# Shaping a minibinder against pyruvate kinase

Our target was pyruvate kinase from Enterobacterales, the enzyme that catalyses the last step of glycolysis. The site was a patch of helix, strand and loop, where nonpolar side chains and exposed glycines lay among charged residues. Every structure and binding outcome here was predicted by computer, and none was measured in an experiment.

The target sequence, possibly a single domain of the enzyme: MQPWRAFCLGAEKIPSINVSKHRLDVQFDNVEEAIAMSAMYAANHLKGVTAIITMTESGRTALMTSRISSGLPIFAMSRHERTLNLTALYRGVTPVHFDSANDGVAAASEAVNLLRDKGYLMSGDLVIVTQGDVMSTVGSTNTTRILTVE

The starting binder: SIRELLERFGQVHADNEDRILRIKNEYGGVDEAKQRALVKQALADNFAAYDYLIDRIEEAVANQ

The binder had 64 residues and met the target with two helices. On the first, Phe9 rested against target Leu89, His13 against Pro95, Ile20 against Gly119 and Tyr120, and Lys24 against Asp117 and Gly119. On the second, Gln35 and Arg36 touched target Met122, Leu43 met Pro73 and Tyr120, and Phe47 covered Gly92 and Val93. Salt bridges joined binder Arg36 to target Asp125 and binder Asp51 to target Arg91. This design was our first lead.

## Trial 1: R36W and F47T

With R36W and F47T together, computed binding went down sharply. Binder Arg36 had paired with target Asp125, and Phe47 had covered target Gly92 and Val93, but the variant could not be placed reliably on the target. Tryptophan lacks arginine's charge and threonine is much smaller than phenylalanine, so either change could have been costly.

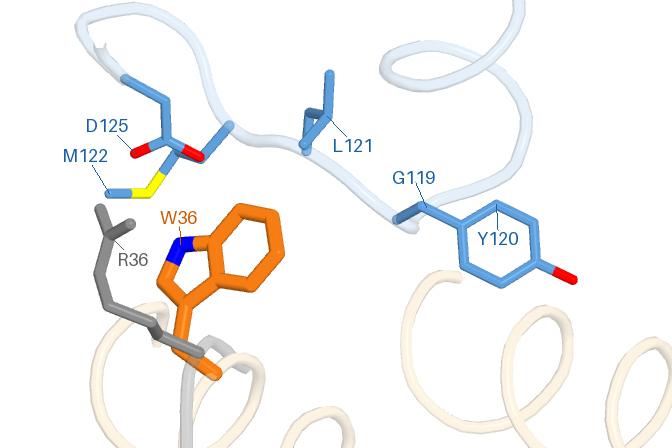
R36W near target Met122 and Asp125, with the old side chain gray, the new one orange and target residues blue. Each close-up shows one of several predicted models, with close polar atoms joined by dashes; some don't hold up in repeat predictions, and the text doesn't count them.

## Trial 2: F47W

F47W alone left computed binding about where it was. The larger ring stayed against target Gly92 and traded Val93 for Pro73. This spot on the second helix apparently had room for another aromatic residue, though with no clear benefit, and phenylalanine stayed.

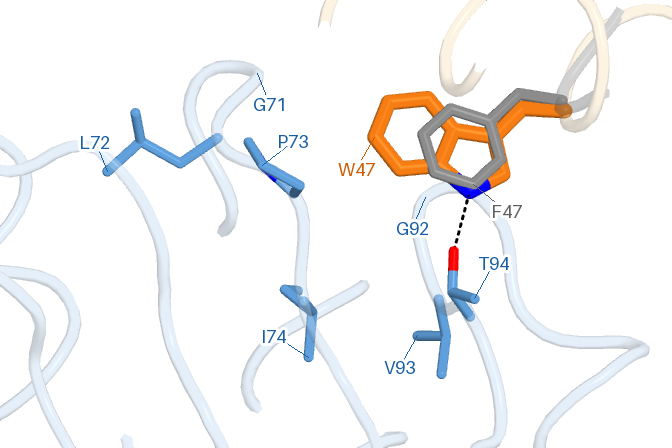
F47W beside target Pro73, Gly92 and Val93.

## Trial 3: V61I

V61I, near the binder's C-terminus, was expected neither to help nor to hurt. Valine had grazed target Arg5, while isoleucine found no lasting partner. The binder shifted and gained contacts elsewhere, including a salt bridge from its Asp55 to target Arg91, but these brought no net advantage and the change was dropped.

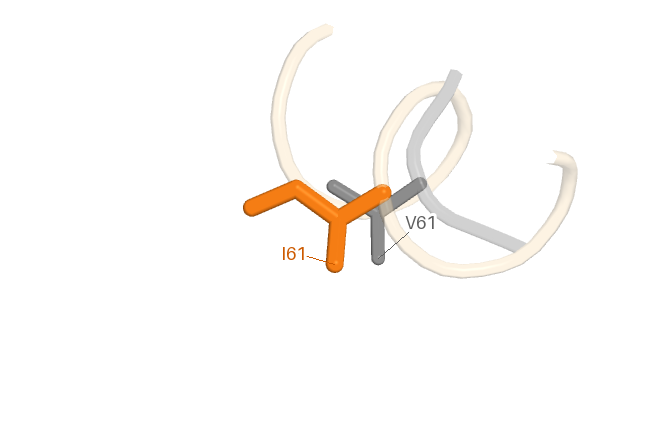
V61I, with the old binder laid onto the new pose and no target residue close enough to draw.

## Trial 4: L21V and K24N

The pair L21V and K24N was expected to hurt badly. On the first helix, Leu21 had brushed target Asp117 and Lys118, and Lys24 had lain against Asp117 and Gly119. Afterwards, no dependable binding arrangement emerged. Both replacements are shorter and less suited to a helix, so reach or helix stability may have suffered.

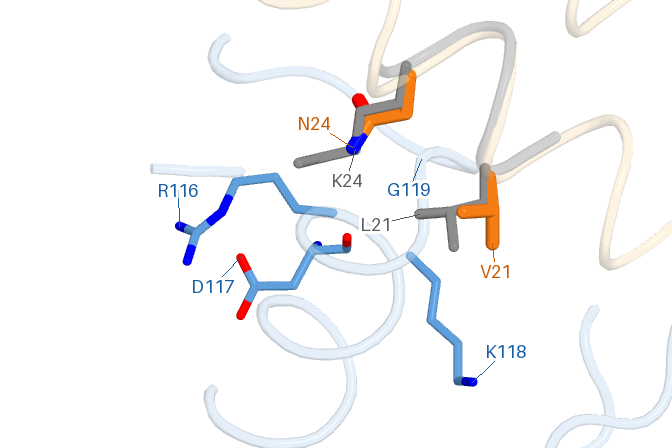
K24N and L21V near target Asp117, Lys118 and Gly119, with the variant laid onto the earlier pose.

## Trial 5: E17L and L21F

Computed binding fell steeply with E17L and L21F. Binder Glu17 had only skimmed target Tyr120, and Leu21 had made similarly light contact, yet the variant's placement became uncertain. Such faint contacts did not explain so large a loss. The starting design remained the current lead.

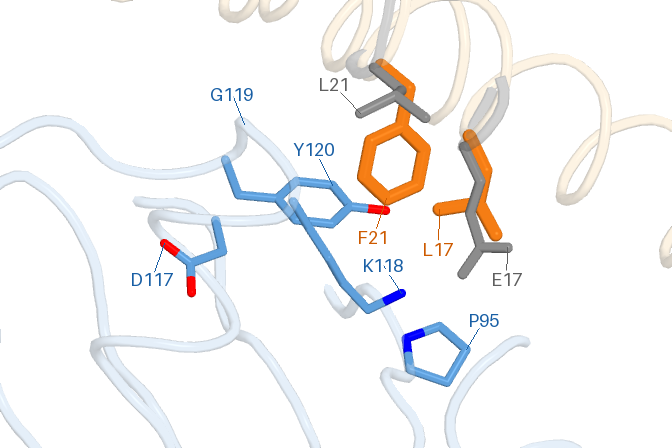
E17L and L21F near target Lys118 and Tyr120, with the variant laid onto the earlier pose.

## Trial 6: I20V

With I20V, computed binding went up. Valine, one carbon smaller, kept isoleucine's contacts with target Gly119 and Tyr120, and binder Glu17 gained a salt bridge to target Lys118. Glycine lets a partner come close to the backbone, so a smaller side chain may have let the first helix settle better against this loop. I20V was carried forward.

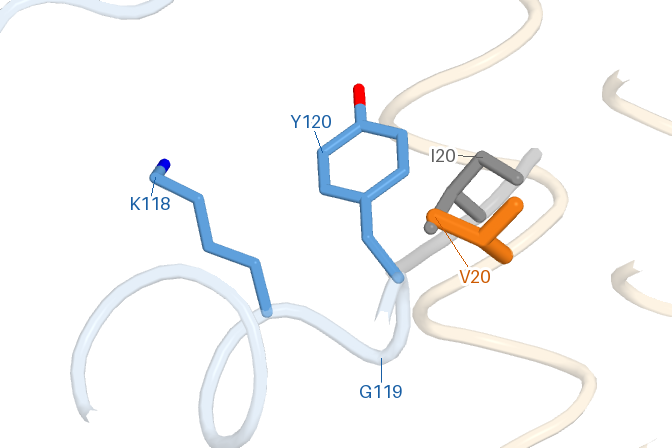
I20V against target Lys118, Gly119 and Tyr120.

## Trial 7: F9L and D51S

Together, F9L and D51S were expected to help. Binder Phe9 had touched target Leu89 and Asp51 had paired with target Arg91, yet neither replacement held a stable contact. The binder repositioned: its Gln35 gained a hydrogen bond to the backbone of target Gly119, Leu43 reached target Thr94, and Phe47 left target Gly92. The new fit may have outweighed the losses, though we could credit neither change alone. Both joined I20V in the current lead.

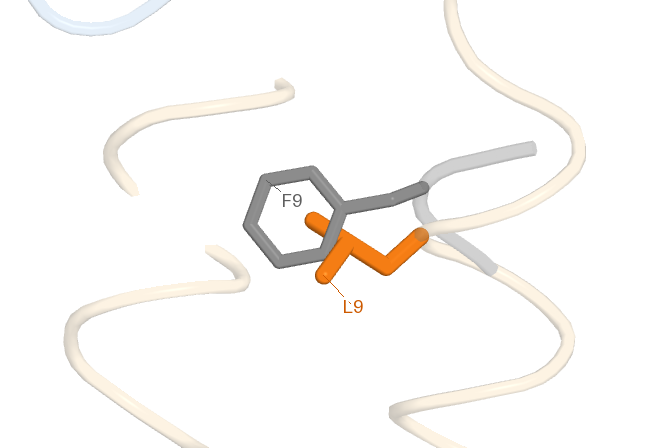
F9L, with the old binder laid onto the new pose and no target residue near enough to show.

## Trial 8: E17D and Y50F

E17D with Y50F sent computed binding down. The shorter Asp17 hydrogen-bonded to target Tyr120 in place of the salt bridge to Lys118. On the second helix, Phe50 kept tyrosine's contacts with target Ala88 and Leu89 and added Tyr90 and Arg91. The binder also moved, breaking the Gln35 hydrogen bond and drawing Leu43 off target Phe75 and Thr94. The ring's wider contact evidently did not rescue the pair.

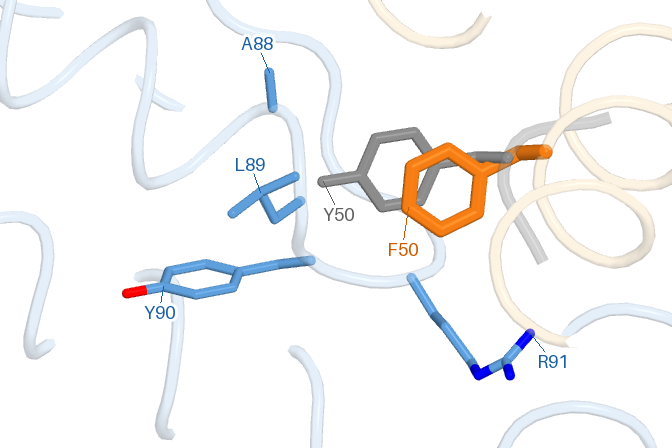
Y50F beside target Ala88 through Arg91, with the old binder laid onto the new pose.

## Trial 9: V20M and I54V

A large drop in computed binding followed V20M and I54V. Binder Met20 still met target Gly119 and Tyr120, and Val54 still met target Leu89. However, the binder shifted, losing its Gln35 hydrogen bond and the contacts of Val39 with target Tyr120 and Leu43 with target Phe75. Too much bulk at position 20 would fit valine's advantage over isoleucine, although trimming position 54 could also have mattered.

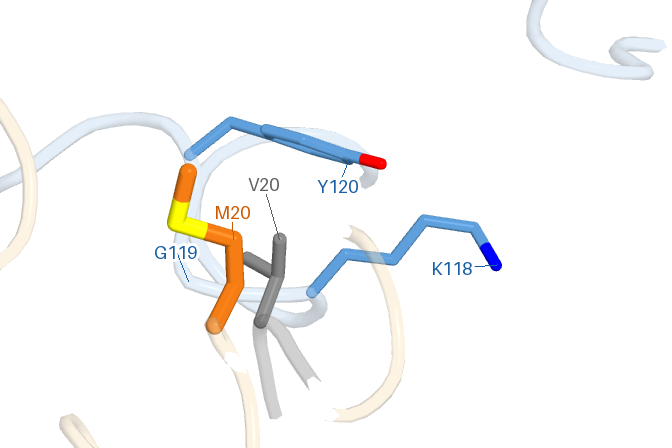
V20M against target Lys118, Gly119 and Tyr120.

## Trial 10: Q35A and I54L

Q35A and I54L were expected to hurt severely. Binder Gln35 had touched target Met122 and bonded to the Gly119 backbone, while Ile54 had rested on target Leu89. No trustworthy complex was predicted for the variant. Alanine's side chain cannot hydrogen-bond and leucine branches differently from isoleucine, so both were plausible causes.

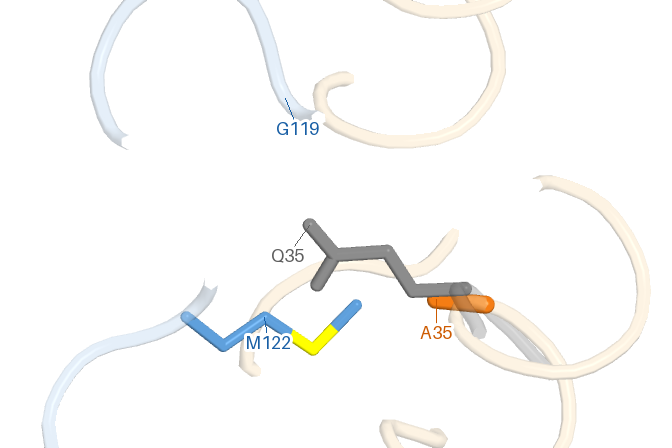
Q35A near target Gly119 and Met122.

## Trial 11: R36H

On its own, R36H drove computed binding far down. Histidine still touched target Met122, but the salt bridge to Asp125 disappeared. As the binder shifted, its Gln35 hydrogen bond went too, and Leu43 left target Phe75 and Thr94. Because this change stood alone, it gave our clearest evidence about position 36: a short, mostly neutral side chain apparently could not replace arginine's reach and positive charge.

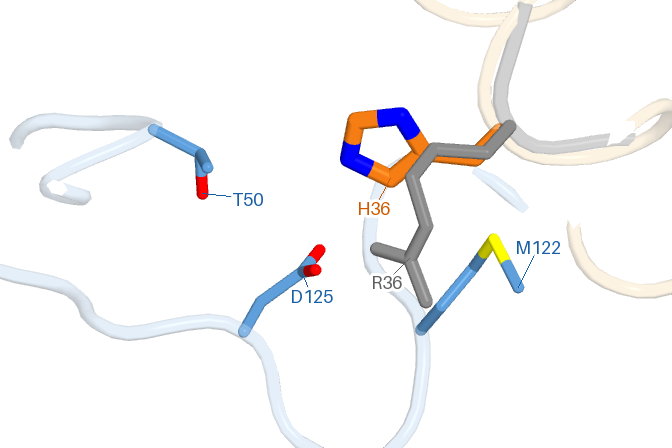
R36H near target Met122 and Asp125, with the old binder laid onto the new pose.

## Trial 12: E32Y and Q35M

Computed binding went down heavily with E32Y and Q35M. Both original residues had lain against target Met122, and without them the binder's position was unresolved. Greasier side chains might seem suited to a methionine neighbour, but Met35 could not reproduce glutamine's hydrogen bond, and Tyr32 may have been too bulky.

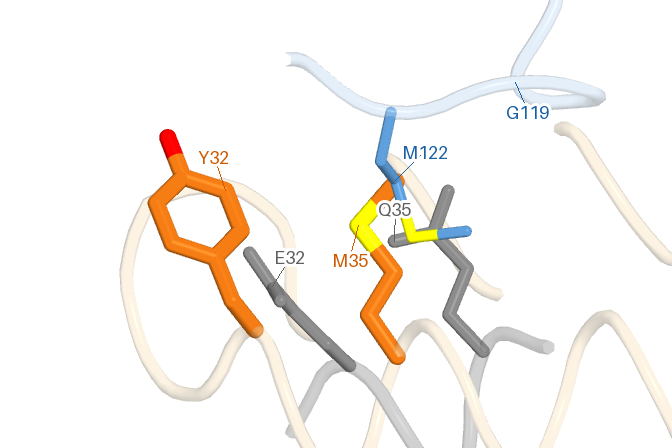
Q35M and E32Y near target Gly119 and Met122.

## Trial 13: E17Q and I54N

Combining E17Q and I54N was expected to hurt a great deal. Binder Gln17 lay against target Lys118 and Tyr120 but lacked the charge for a salt bridge. Asn54 scarcely reached target Leu89, where isoleucine had offered a nonpolar partner, and the binder shifted. Losing the charge pair, the hydrophobic contact or both could account for the result.

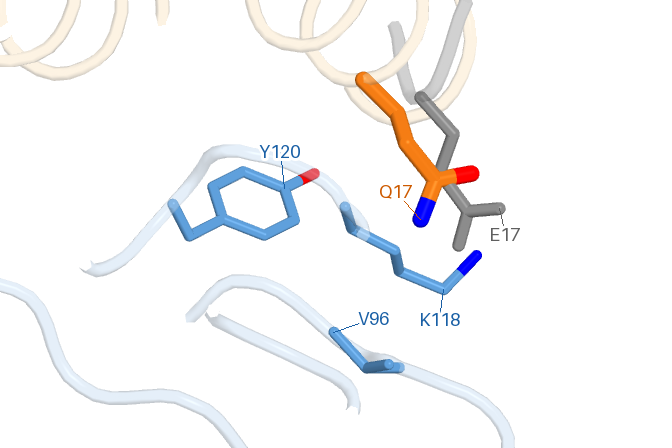
E17Q beside target Val96, Lys118 and Tyr120.

## Trial 14: L21K and F47Y

With L21K and F47Y, computed binding declined. Binder Lys21 lost leucine's faint contact with target Asp117 and only brushed Lys118, bringing like charges near each other. The ring at binder position 47 moved from target Tyr90 and Arg91 to Arg91 and Gly92. In the altered pose, binder His13 and Tyr50 gained hydrogen bonds to the target backbone while Gln35 lost its own. These mixed contacts pointed to no single cause.

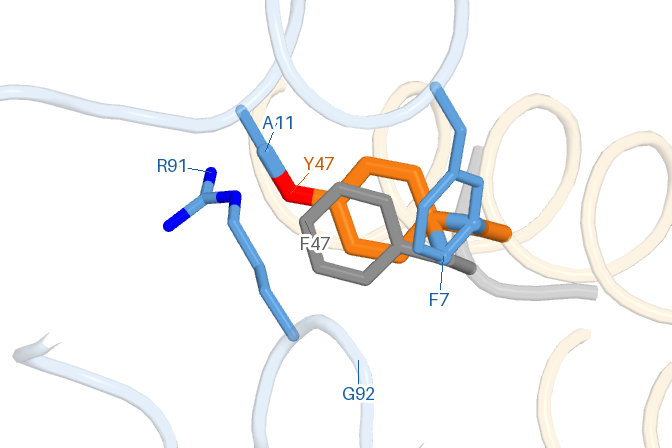
F47Y near target Arg91 and Gly92, with the old binder laid onto the new pose.

## Trial 15: L43M and S51Q

L43M and S51Q raised computed binding. Binder Leu43 had touched target Pro73, Phe75, Thr94 and Tyr120, and methionine kept just the aromatic partners. Gln51 hydrogen-bonded to target Arg91, where serine had made no lasting contact. The binder moved, bringing its Leu9 onto target Ala88 and Leu89 and its His13 onto Ala88, while losing the Gln35 hydrogen bond, among other contacts.

Flexible, sulfur-bearing methionine often sits well against aromatic rings, and glutamine reaches farther than serine, so either may have contributed. Both changes entered the current lead.

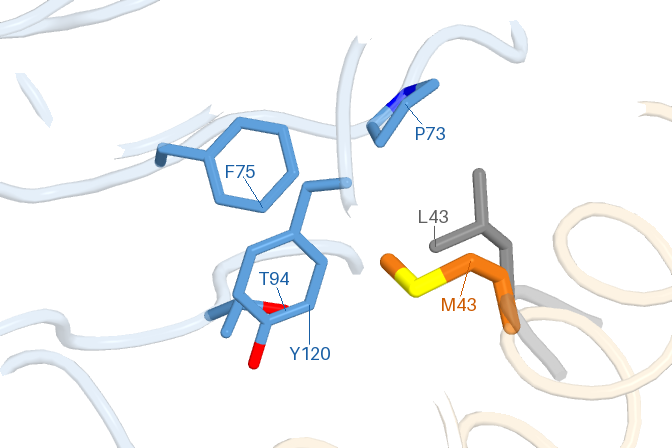
L43M among target Pro73, Phe75, Thr94 and Tyr120, with the old binder laid onto the new pose.

## Trial 16: E17A and N46H

After E17A and N46H, computed binding plunged. Binder Glu17 had lain along target Lys118 and Tyr120 and formed a salt bridge with the lysine, whereas alanine merely grazed Tyr120. Binder His46, like the asparagine before it, hardly met target Thr94. The lost bridge was the more visible suspect, but histidine could not be cleared.

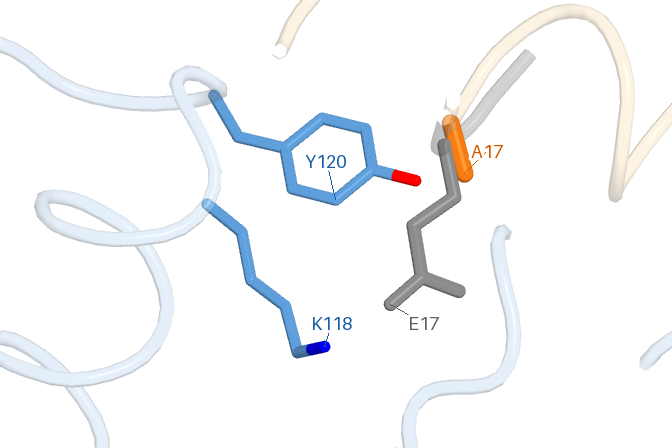
E17A near target Lys118 and Tyr120.

## Trial 17: E17A and Q51S

E17A, this time with Q51S, was expected to hurt. Alanine again gave up the bridge to target Lys118. Binder Ser51 kept a hydrogen bond with target Arg91, now involving backbone, and binder Asp55 and Glu58 gained salt bridges to that arginine. These may have cushioned the loss, which was smaller than in the previous trial, although the absence of N46H could also explain the difference.

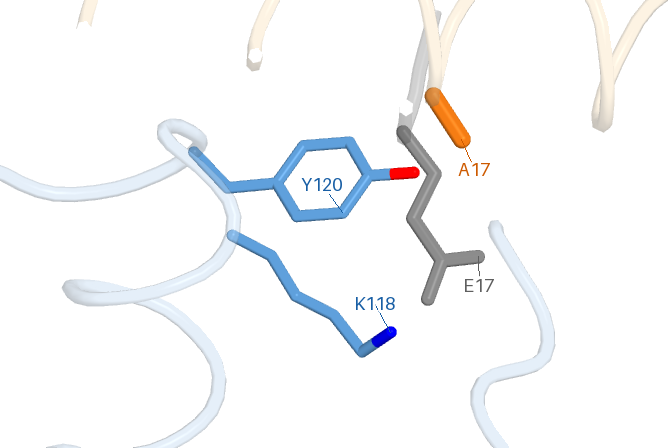
E17A with target Lys118 and Tyr120 alongside.

## Trial 18: E58M

The single change E58M lowered computed binding greatly. Late in the second helix, glutamate had had no regular partner, whereas methionine reached the target's Cys8, Leu9 and Glu12. Binder Ile57 and Val61 gained contacts too, but the binder's own Leu9 left target Ala88 and its Ile54 left target Leu89. Contact at the edge may have come at the expense of more useful packing, though the size of the loss remained unexplained.

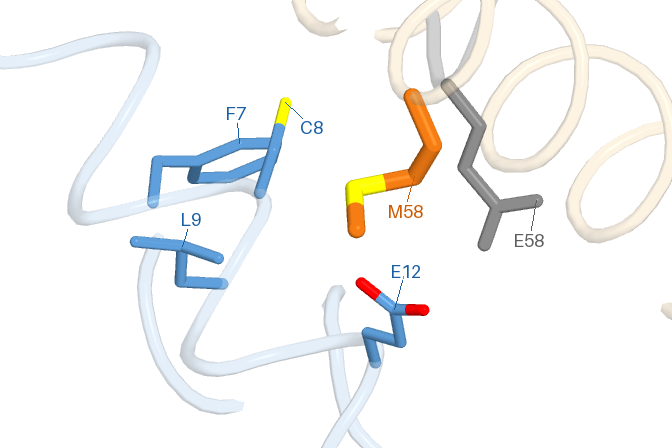
E58M beside target Cys8, Leu9 and Glu12.

## Trial 19: Q35Y and R36I

Q35Y with R36I was expected to hurt substantially. Both original residues had touched target Met122, and the variant could not be positioned with any certainty. Isoleucine cannot form a salt bridge with target Asp125, a likely cost in keeping with the other replacements of Arg36, though the tyrosine may have added to it.

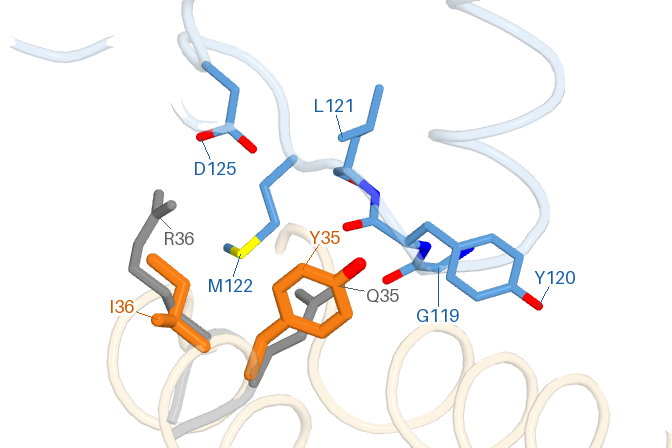
Q35Y and R36I near target Met122 and Asp125, with the variant laid onto the earlier pose.

## The final design

The best design came from trial 15 and differed from the start by F9L, I20V, L43M and D51Q. Its computed binding was far above that of the starting binder, and its interface was predicted with confidence.

Its sequence: SIRELLERLGQVHADNEDRVLRIKNEYGGVDEAKQRALVKQAMADNFAAYQYLIDRIEEAVANQ

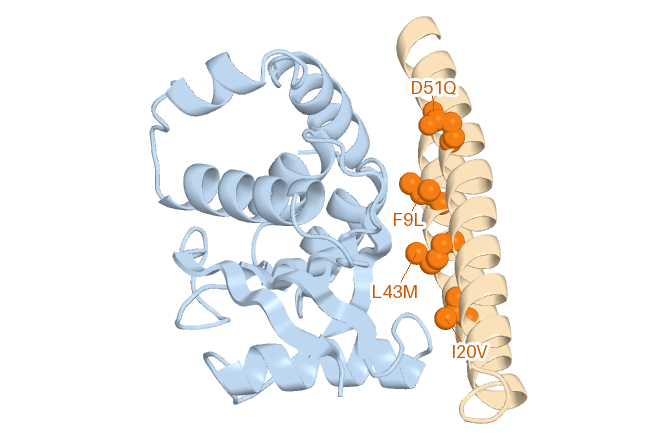
The whole final complex, with the target pale blue, the binder pale orange and side chains that differ from the start as orange spheres.

## What this target wanted from a binder

The predictions favored long, charged side chains opposite target Asp125 and Lys118, namely binder Arg36 and Glu17. Every variant that replaced either fared worse, although only Arg36 was changed in isolation.

For packing, they favored a compact valine at binder position 20 against target Gly119 and Tyr120. Methionine at 43, against target Phe75 and Tyr120, was favored jointly with glutamine at 51, which bonded to target Arg91. Position 47 accepted phenylalanine or, in the starting design, tryptophan. Binder Leu9, His13, Tyr50 and Ile54 covered the target stretch from Ala88 to Arg91, with His13 and Tyr50 hydrogen-bonding to its backbone.

The predictions argued against removing the charges at binder positions 17 and 36, enlarging position 20 or placing methionine at 58. Replacing binder Leu21, Lys24, Glu32, Gln35 or Ile54 also went poorly, though always in paired changes. Added contacts alone were an unreliable guide, and the favored changes were modest ones that seemed to improve how the whole binder sat while keeping Arg36 and Glu17 in place.